A binder to this site on 7,8-dihydroneopterin aldolase from a Lentisphaerota bacterium faced a mixed chemical problem. Leucines and prolines lay among histidine, tyrosine and charged side chains, so covering the nonpolar surface also meant finding partners for polar groups. The binder was a nanobody, and residues are numbered sequentially along each chain.

Target sequence: MENYDVIRITNLSTNCIIGVLPHERTYPQRLVIGLELMCDFTVAGSSDDLADTVDYGALSQAAVAIAQKSECKLLERLATLLANHCLSYRGVKAVVVQLEKPDALPDGAVASVVMKRGGF

Starting nanobody: QVQLQESGGGLVQAGGSLRLSCKASGILVSRFAMTWYRQAPGKERELVALIYPSGRINTVDSVKGRFTISRDNVQNTVYLEMNNLKPEDTAVYYCNAADGITLEEYWGQGTQVTVSS

This is the structural model for those sequences.
């Protein structure tokens, strides 16, 4: 049984180039990023030392920057880049990446991609 | 069969107004990202304004405050209201419909807008 502690980052919103359609290649659209970082807080919970935890502030800022610079065609490709980024942080054992294009569907519907990577 | 029919173009003096229409058949404008593009002679086609299926609107900075995109789902028509027209707005204006799920894309044949000084 995997028993992870979780850092959950929700509703990271940005505008970026994402998608294959002509308007998507030229005009930024809203993208919403969700991340779940599977961690173990045993040491940080005891030490109260910043060096023993994941800097999820810096991680989040970098995730947004990746989305803004990548200009990916596929949500799956962007999710791969973000998962690899998250897993590069010491202490992140697994990650769930969720990407949404909130404007793509009518009537409040939202299409999303969910990707899991790491030691599940 | 999907068709997009633009209308409302013409010759207008600088400072004037026009309203372009894009009547769709074979698709519902509410389910597609609907975009107005324009192409001036010797220039590349450029996006002007966009309305998403969600209803969110984006307008490029060069026409912001002068052009307004809107959608009438009952008439299945998209509009571009163009005010305070300038000679640099002279172009053929194209309606585009794109579906991010099915990757369908459709173009109208264009309507000429000419702004005289």
């Amino acid at each position: 049984m995997e028993n992870y502690d979780v850092i959950r980052i929700t509703n990271l919103s940005t505008n970026c180039i994402i998608g294959v359609l002509p308007h998507e290649r030229t005009y930024p659209q809203r993208l919403v990023i969700g991340l779940e970082l599977m961690c173990d807080f045993t040491v940080a919970g005891s030490s109260d030392d910043l060096a023993d935890t994941v800097d999820y502030g810096a991680l989040s800022q970098a995730a947004v920057a990746i989305a803004q610079k990548s200009e990916c065609k596929l949500l799956e490709r962007l999710a791969t880049l973000l998962a690899n980024h998250c897993l590069s942080y010491r202490g992140v054992k697994a990650v769930v990446v969720q990407l949404e294009k909130p404007d793509a569907l009518p009537d409040g519907a939202v299409a999303s991609v969910v990707m899991k990577r790491g030691g599940f | 069969q999907v068709q997009l029919q633009e209308s409302g173009g013409g010759l207008v003096q600088a400072g004037g107004s026009l309203r372009l229409s894009c009547k769709a058949s074979g698709i519902l404008v509410s389910r597609f990202a609907m975009t107005w593009y324009r192409q001036a002679p010797g220039k590349e086609r450029e996006l002007v304004a966009l309305i998403y299926p969600s209803g969110r609107i984006n307008t490029v900075d060069s026409v912001k405050g002068r052009f307004t995109i809107s959608r009438d789902n009952v008439q299945n028509t998209v509009y571009l209201e163009m005010n305070n027209l300038k000679p640099e707005d002279t172009a053929v204006y194209y309606c585009n419909a794109a579906d991010g799920i099915t990757l369908e894309e459709y173009w109208g044949q264009g309507t000429q807008v000419t702004v005289s000084s």

All structures and effects on binding were computed, not measured. Each candidate was built on, and compared with, the best design so far, called the baseline.

## Candidate 1: G100Q

Binder G100, in CDR3, only grazed target L21. Swapping it for glutamine was predicted to strengthen binding, and this became the baseline. Q100 lay against target L21, H23, E24 and A104 and hydrogen-bonded to E24 and Q29, so it likely filled space that glycine had left empty.

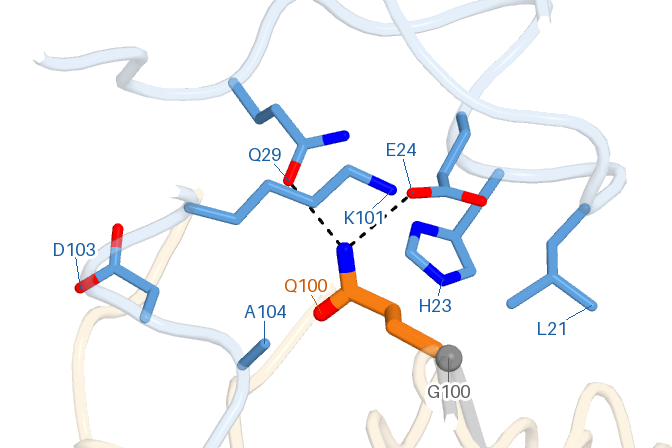
G100Q near target L21, H23, E24 and Q29, with the old side chain gray, the new orange and target residues blue. Here and below, any dashes link polar atoms that lie close in one sampled model; the text goes by what most predictions agree on, which may be fewer bonds.

## Candidate 2: P53Q and R56K

In CDR2, binder P53 rested on target A104, L105 and P106, while R56 formed a salt bridge with target D103 and touched target R30. The swaps probably left the binder holding less tightly, as modelled, and were dropped. K56 kept the bridge and Q53 bonded to the target A104 backbone, but binder Q100 lost its hydrogen bonds, suggesting a disturbance beyond CDR2.

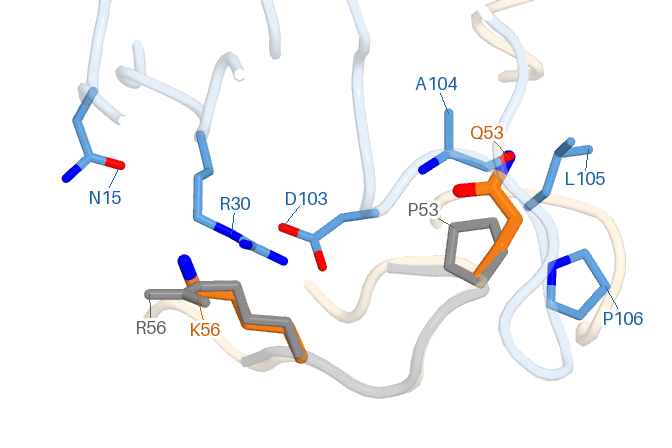
P53Q and R56K with target R30 and D103 to P106.

## Candidate 3: Y52V

Binder Y52 leaned on target D103. Y52V impaired predicted binding and was discarded. Valine still touched D103, and binder V60 gained a backbone hydrogen bond to target Y27, so the contacts did not explain the decline.

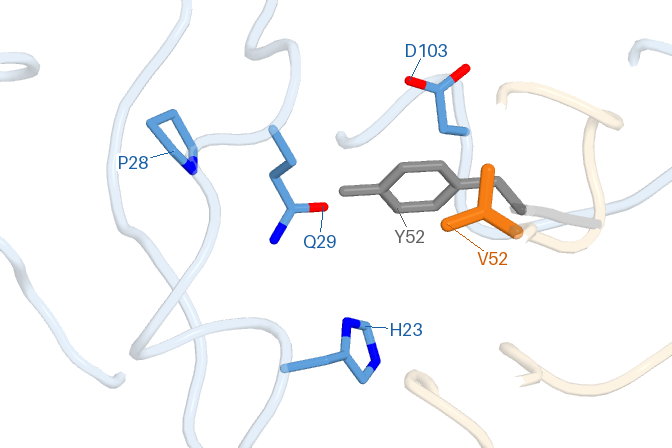
Y52V with target H23, Q29 and D103.

## Candidate 4: A33I and L103M

Binder A33, in CDR1, met target H23, and binder L103, in CDR3, covered target V20 and L21. These swaps were predicted to weaken binding greatly and were rejected. Both new residues kept those partners, but binder S54 lost its backbone hydrogen bond with target D103, and Q100 left target L21 and H23. Isoleucine's bulk may have wedged the surfaces apart, although neither swap was tested alone.

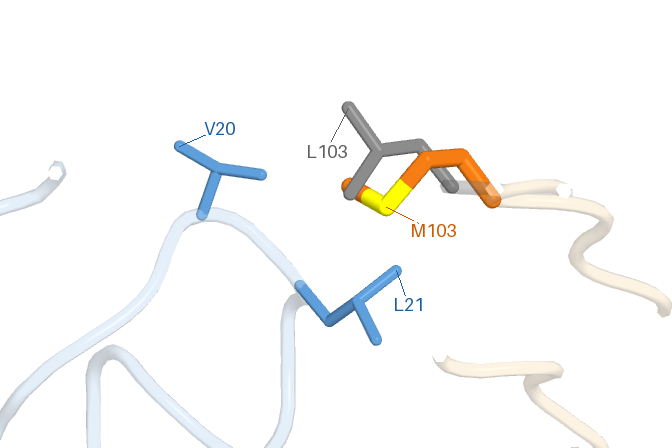
L103M with target V20 and L21.

## Candidate 5: S30R and E105I

Binder S30, in CDR1, brushed target P106, and binder E105, in CDR3, sat against target P22. With both swaps the binder was expected to hold more tightly, and they entered the baseline. Binder R30 formed a salt bridge with target D107, while I105 covered target L21 and P22. Either the charge pairing or the better nonpolar match could have supplied the gain.

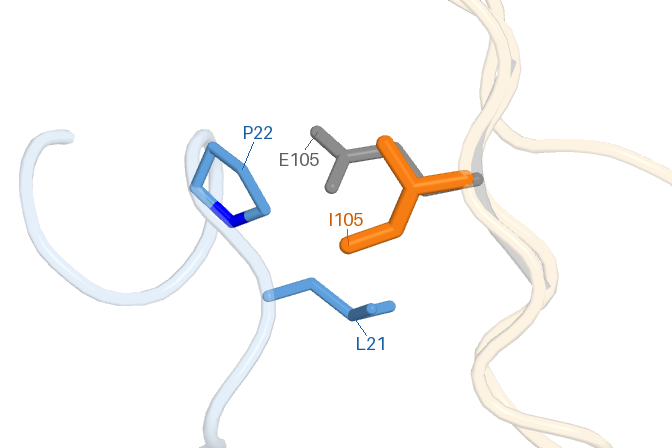
E105I with target L21 and P22.

## Candidate 6: T59S and D99N

Binder T59, in CDR2, scarcely reached target Y27, and D99, in CDR3, scarcely reached target L21. The pair made no real difference to predicted binding, so the baseline stood. S59 gained a backbone hydrogen bond to Y27, while N99 stayed peripheral.

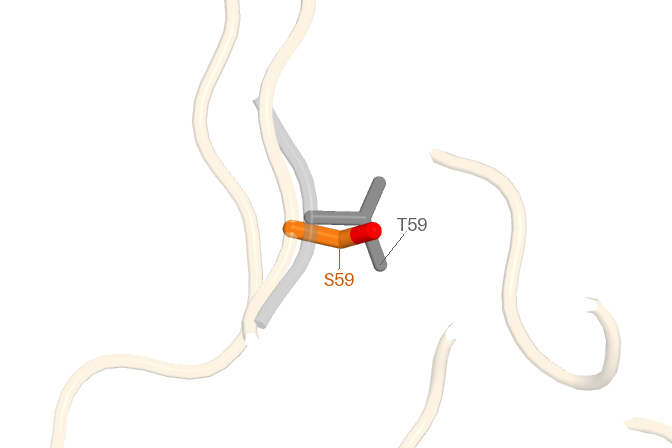
T59S, with no target residue near enough to draw.

## Candidate 7: Q100Y

Binder Q100 contacted target L21, H23, E24 and A104, with hydrogen bonds to E24 and Q29. Tyrosine here was predicted to leave binding about as it was, and was not kept. Y100 preserved the packing, reached target K101 and hydrogen-bonded to H23. Filling this space perhaps mattered more than the particular bonds formed.

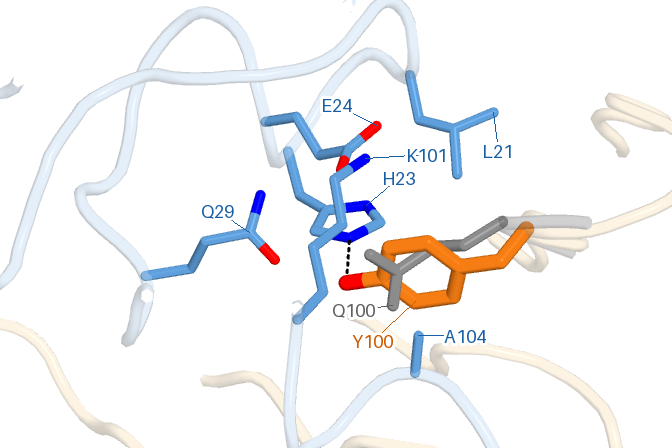
Q100Y with target L21, H23, E24 and K101.

## Candidate 8: Y52E and N58S

In CDR2, binder Y52 touched target Q29 and D103, and N58 touched target Y27. As modelled, the swaps left the binder holding about as tightly, and were set aside. E52 put a negative charge beside D103, S58 stayed on Y27, and binder Q100 moved its hydrogen bonding to target K101. Any charge repulsion was apparently small or offset.

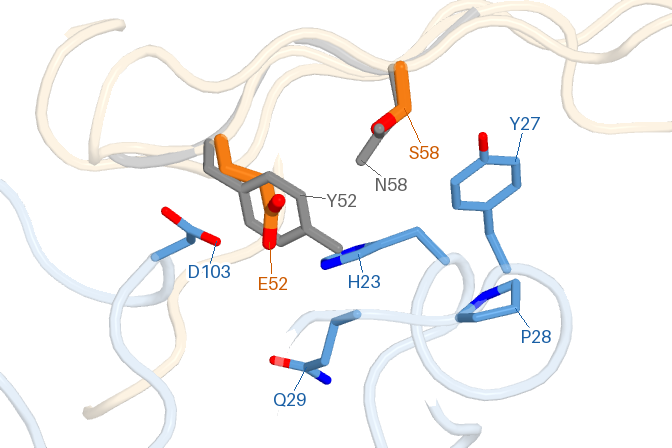
Y52E and N58S with target Y27, Q29 and D103.

## Candidate 9: Y52L and N58G

Binder Y52, against target Q29 and D103, now became leucine, and N58, against target Y27, became glycine. The pair improved predicted binding and joined the baseline. L52 stayed on D103, and G58 largely released Y27, which binder L50 now contacted. Binder Q100 traded target L21 and its E24 bond for L105 and a K101 bond, while V60 left Y27. Smaller side chains may have let the surfaces settle differently, but neither swap could be credited alone.

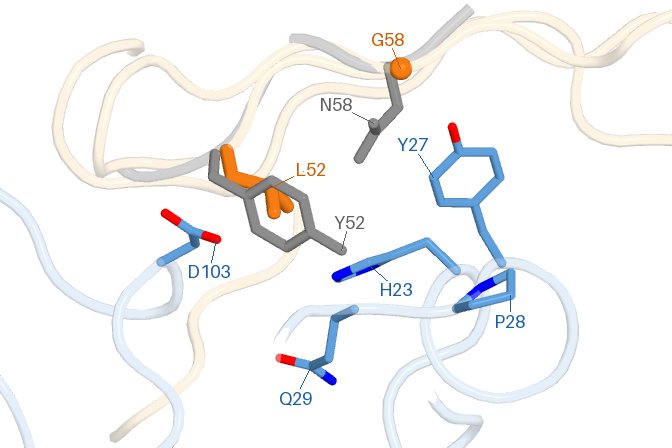
Y52L and N58G with target H23, Y27 and D103.

## Candidate 10: T59S and E104R

Binder T59 skimmed target Y27, and binder E104, in CDR3, had no lasting target contact. These swaps were predicted to leave binding much the same and were not adopted. S59 made its backbone bond to Y27, while R104 found no partner, which likely explained why reversing the charge was tolerated.

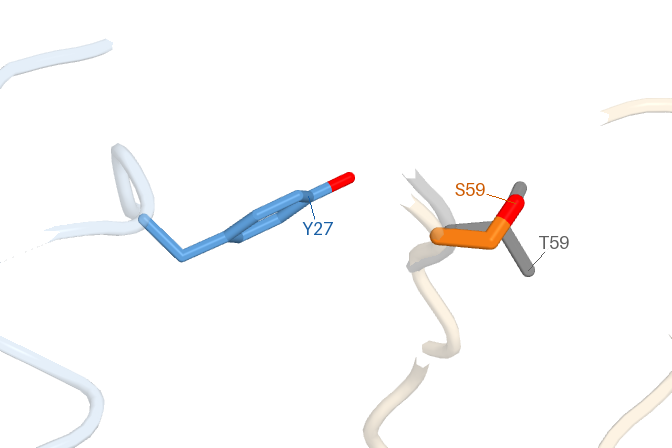
T59S with target Y27.

## Candidate 11: T59S

Binder T59, at the edge of target Y27, was next swapped alone. The binder was expected to hold about as tightly, and the baseline remained. The backbone bond to Y27 appeared again. A new hydrogen bond can merely replace one to water, which may be why it brought nothing.

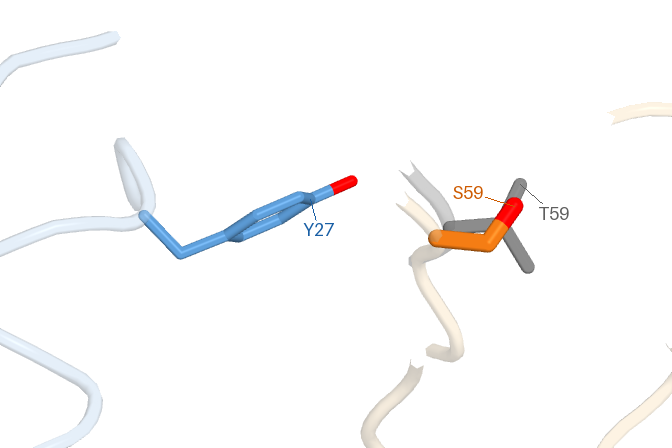
T59S beside target Y27.

## Candidate 12: S54N and Q100I

Binder S54, in CDR2, hydrogen-bonded to target D103, including backbone to backbone. Binder Q100 bonded to target K101 and touched A104 and L105. The swaps severely impaired predicted binding and were rejected. N54 still bonded to D103 but lost the backbone pairing, while I100 touched target L21 and A104 without the K101 bond. Either polar loss could have been costly.

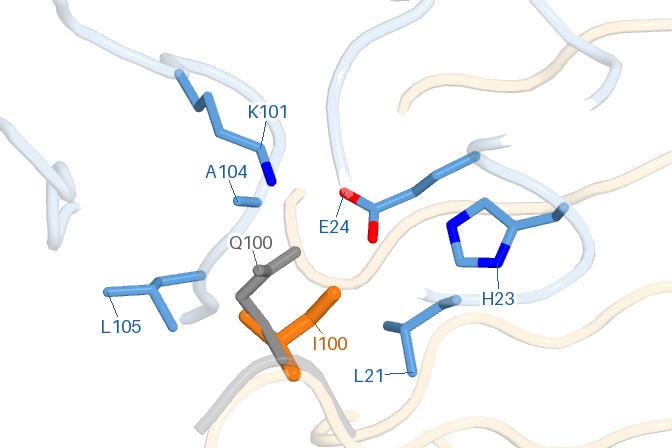
Q100I with target L21, K101, A104 and L105.

## Candidate 13: T59S and D99N

This pair returned on the newer baseline, where binder T59 and D99 still only grazed target Y27 and L21, respectively. It was predicted to leave binding essentially unchanged and was not retained. S59 bonded to Y27 as before and N99 remained marginal, suggesting that the aspartate's charge contributed little.

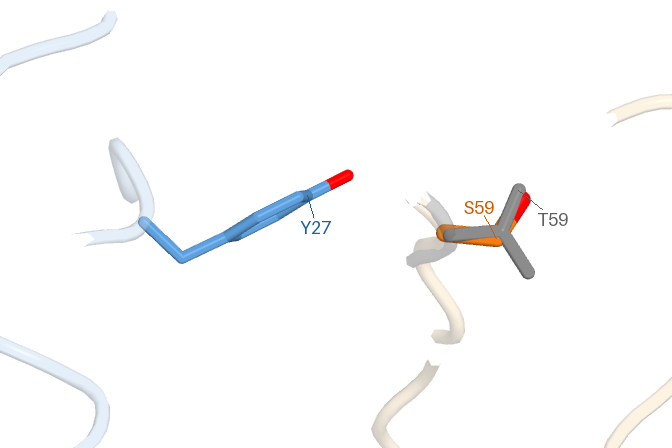
T59S near target Y27.

## Candidate 14: S54Y and R56N

Binder S54 and R56 both held target D103, through hydrogen bonds and a salt bridge respectively. In the prediction, the swaps left the binder holding far less tightly, and they were discarded. Y54 left D103 for target G108, N56 offered a hydrogen bond in place of the bridge, and binder A33 and L50 lost target H23. Loosening the hold on D103 plausibly unsettled the wider interface.

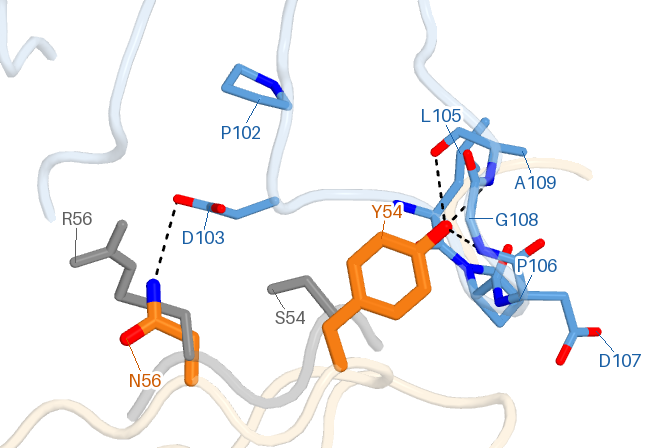
S54Y and R56N with target D103, P106 and G108.

## Candidate 15: P53Y and R56Y

Binder P53 lay across target A104 to P106, and R56 paired with target D103. The tyrosines impaired computed binding and were dropped. Both still touched those residues, but the salt bridge vanished, as did binder S54's backbone bond to D103. Aromatic packing seemed a poor substitute for these polar links.

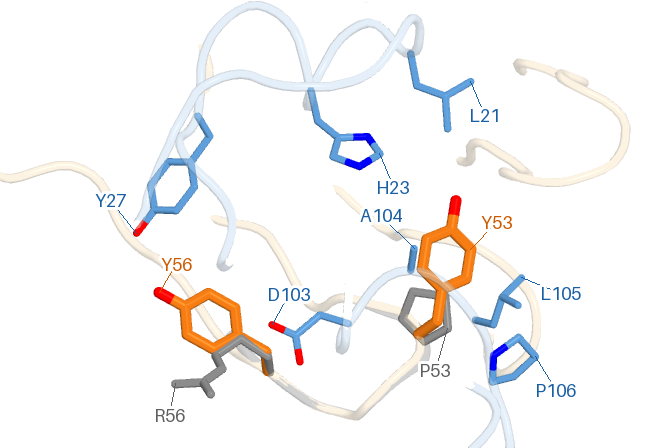
P53Y and R56Y with target Y27 and D103 to P106.

## Candidate 16: P53R and G58D

Binder P53 covered target A104 to P106, while G58 hardly met target Y27. These CDR2 swaps were predicted to weaken binding sharply and were rejected. R53 hydrogen-bonded to the A104 backbone and D58 to Y27, yet binder R30 lost its bridge to target D107, and binder A33 and L47 lost target H23. The new bonds likely came at the expense of the overall fit.

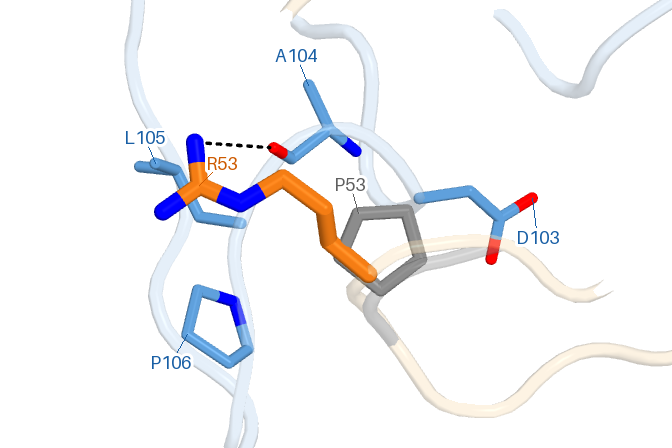
P53R with target D103 to P106.

## Candidate 17: I57T

Binder I57, in CDR2, had no persistent target contact. With I57T the binder was expected to hold about as tightly, so the baseline stayed. Threonine found no partner either, presumably leaving the interface indifferent to its polarity.

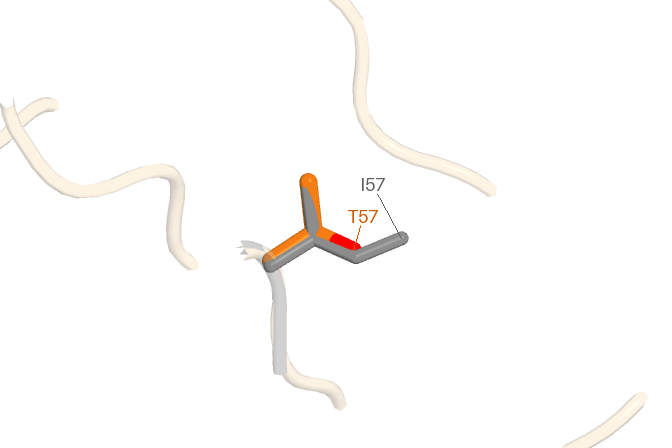
I57T, with no target residue close enough to show.

## Candidate 18: F32N and T59S

Binder F32, in CDR1, lacked a regular target partner, and T59 brushed target Y27. The swaps made little difference to modelled binding and were not kept. N32 stayed unengaged and S59 repeated its backbone bond to Y27, consistent with both positions being peripheral.

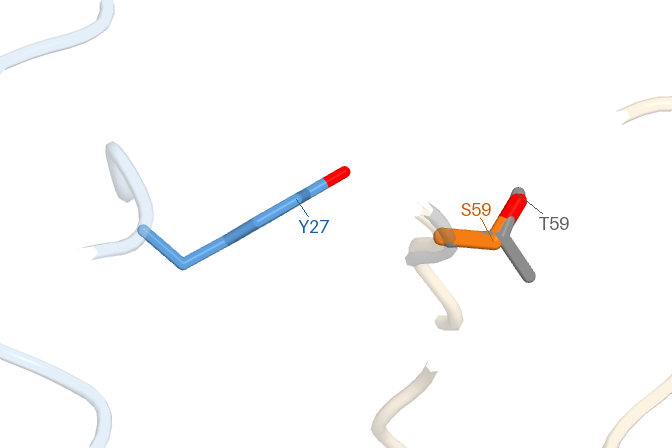
T59S alongside target Y27.

## Candidate 19: I57T and E104R

Neither binder I57 nor binder E104 consistently touched the target. Swapping both was predicted to leave binding about as it was, and the baseline held. The new residues also stayed unengaged, and binder L103 gained contact with target L21 without evident benefit.

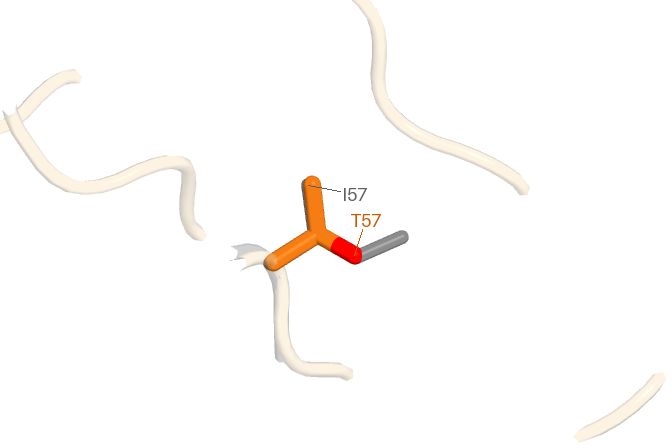
I57T, with no target residue within drawing range.

## What the predictions favored

The best design was candidate 9, carrying S30R, Y52L, N58G, Q100 from the G100Q swap, and E105I. It was predicted to bind far better than the starting nanobody, with a confidently modelled interface.

Final sequence: QVQLQESGGGLVQAGGSLRLSCKASGILVRRFAMTWYRQAPGKERELVALILPSGRIGTVDSVKGRFTISRDNVQNTVYLEMNNLKPEDTAVYYCNAADQITLEIYWGQGTQVTVSS

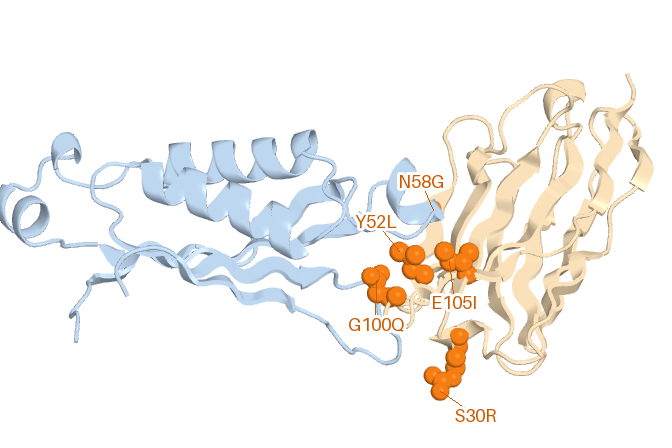
The final complex, with the target pale blue, the binder pale orange and side chains that differ from the start as orange spheres.

Along target D103 to D107, the predictions favored binder P53 for nonpolar packing, a small S54 for hydrogen bonding to D103, and positive side chains at binder 56 and 30 facing D103 and D107. Around target H23 and Y27, they favored a small A33 beside binder Y37, L47 and L50, with leucine at 52 and glycine at 58 as a pair. Target V20 to P22 suited the nonpolar binder residues A98, L103 and I105. Binder position 100 did best with a sizeable side chain able to hydrogen-bond, either glutamine or tyrosine.

The predictions argued against valine at binder 52, and against enlarging A33 or replacing P53, S54 or R56, although those four were only changed in paired swaps. Swaps at binder 32, 57, 59, 99 and 104 offered little. Above all, they disfavored adding contacts at the cost of the existing hold on target H23 and D103.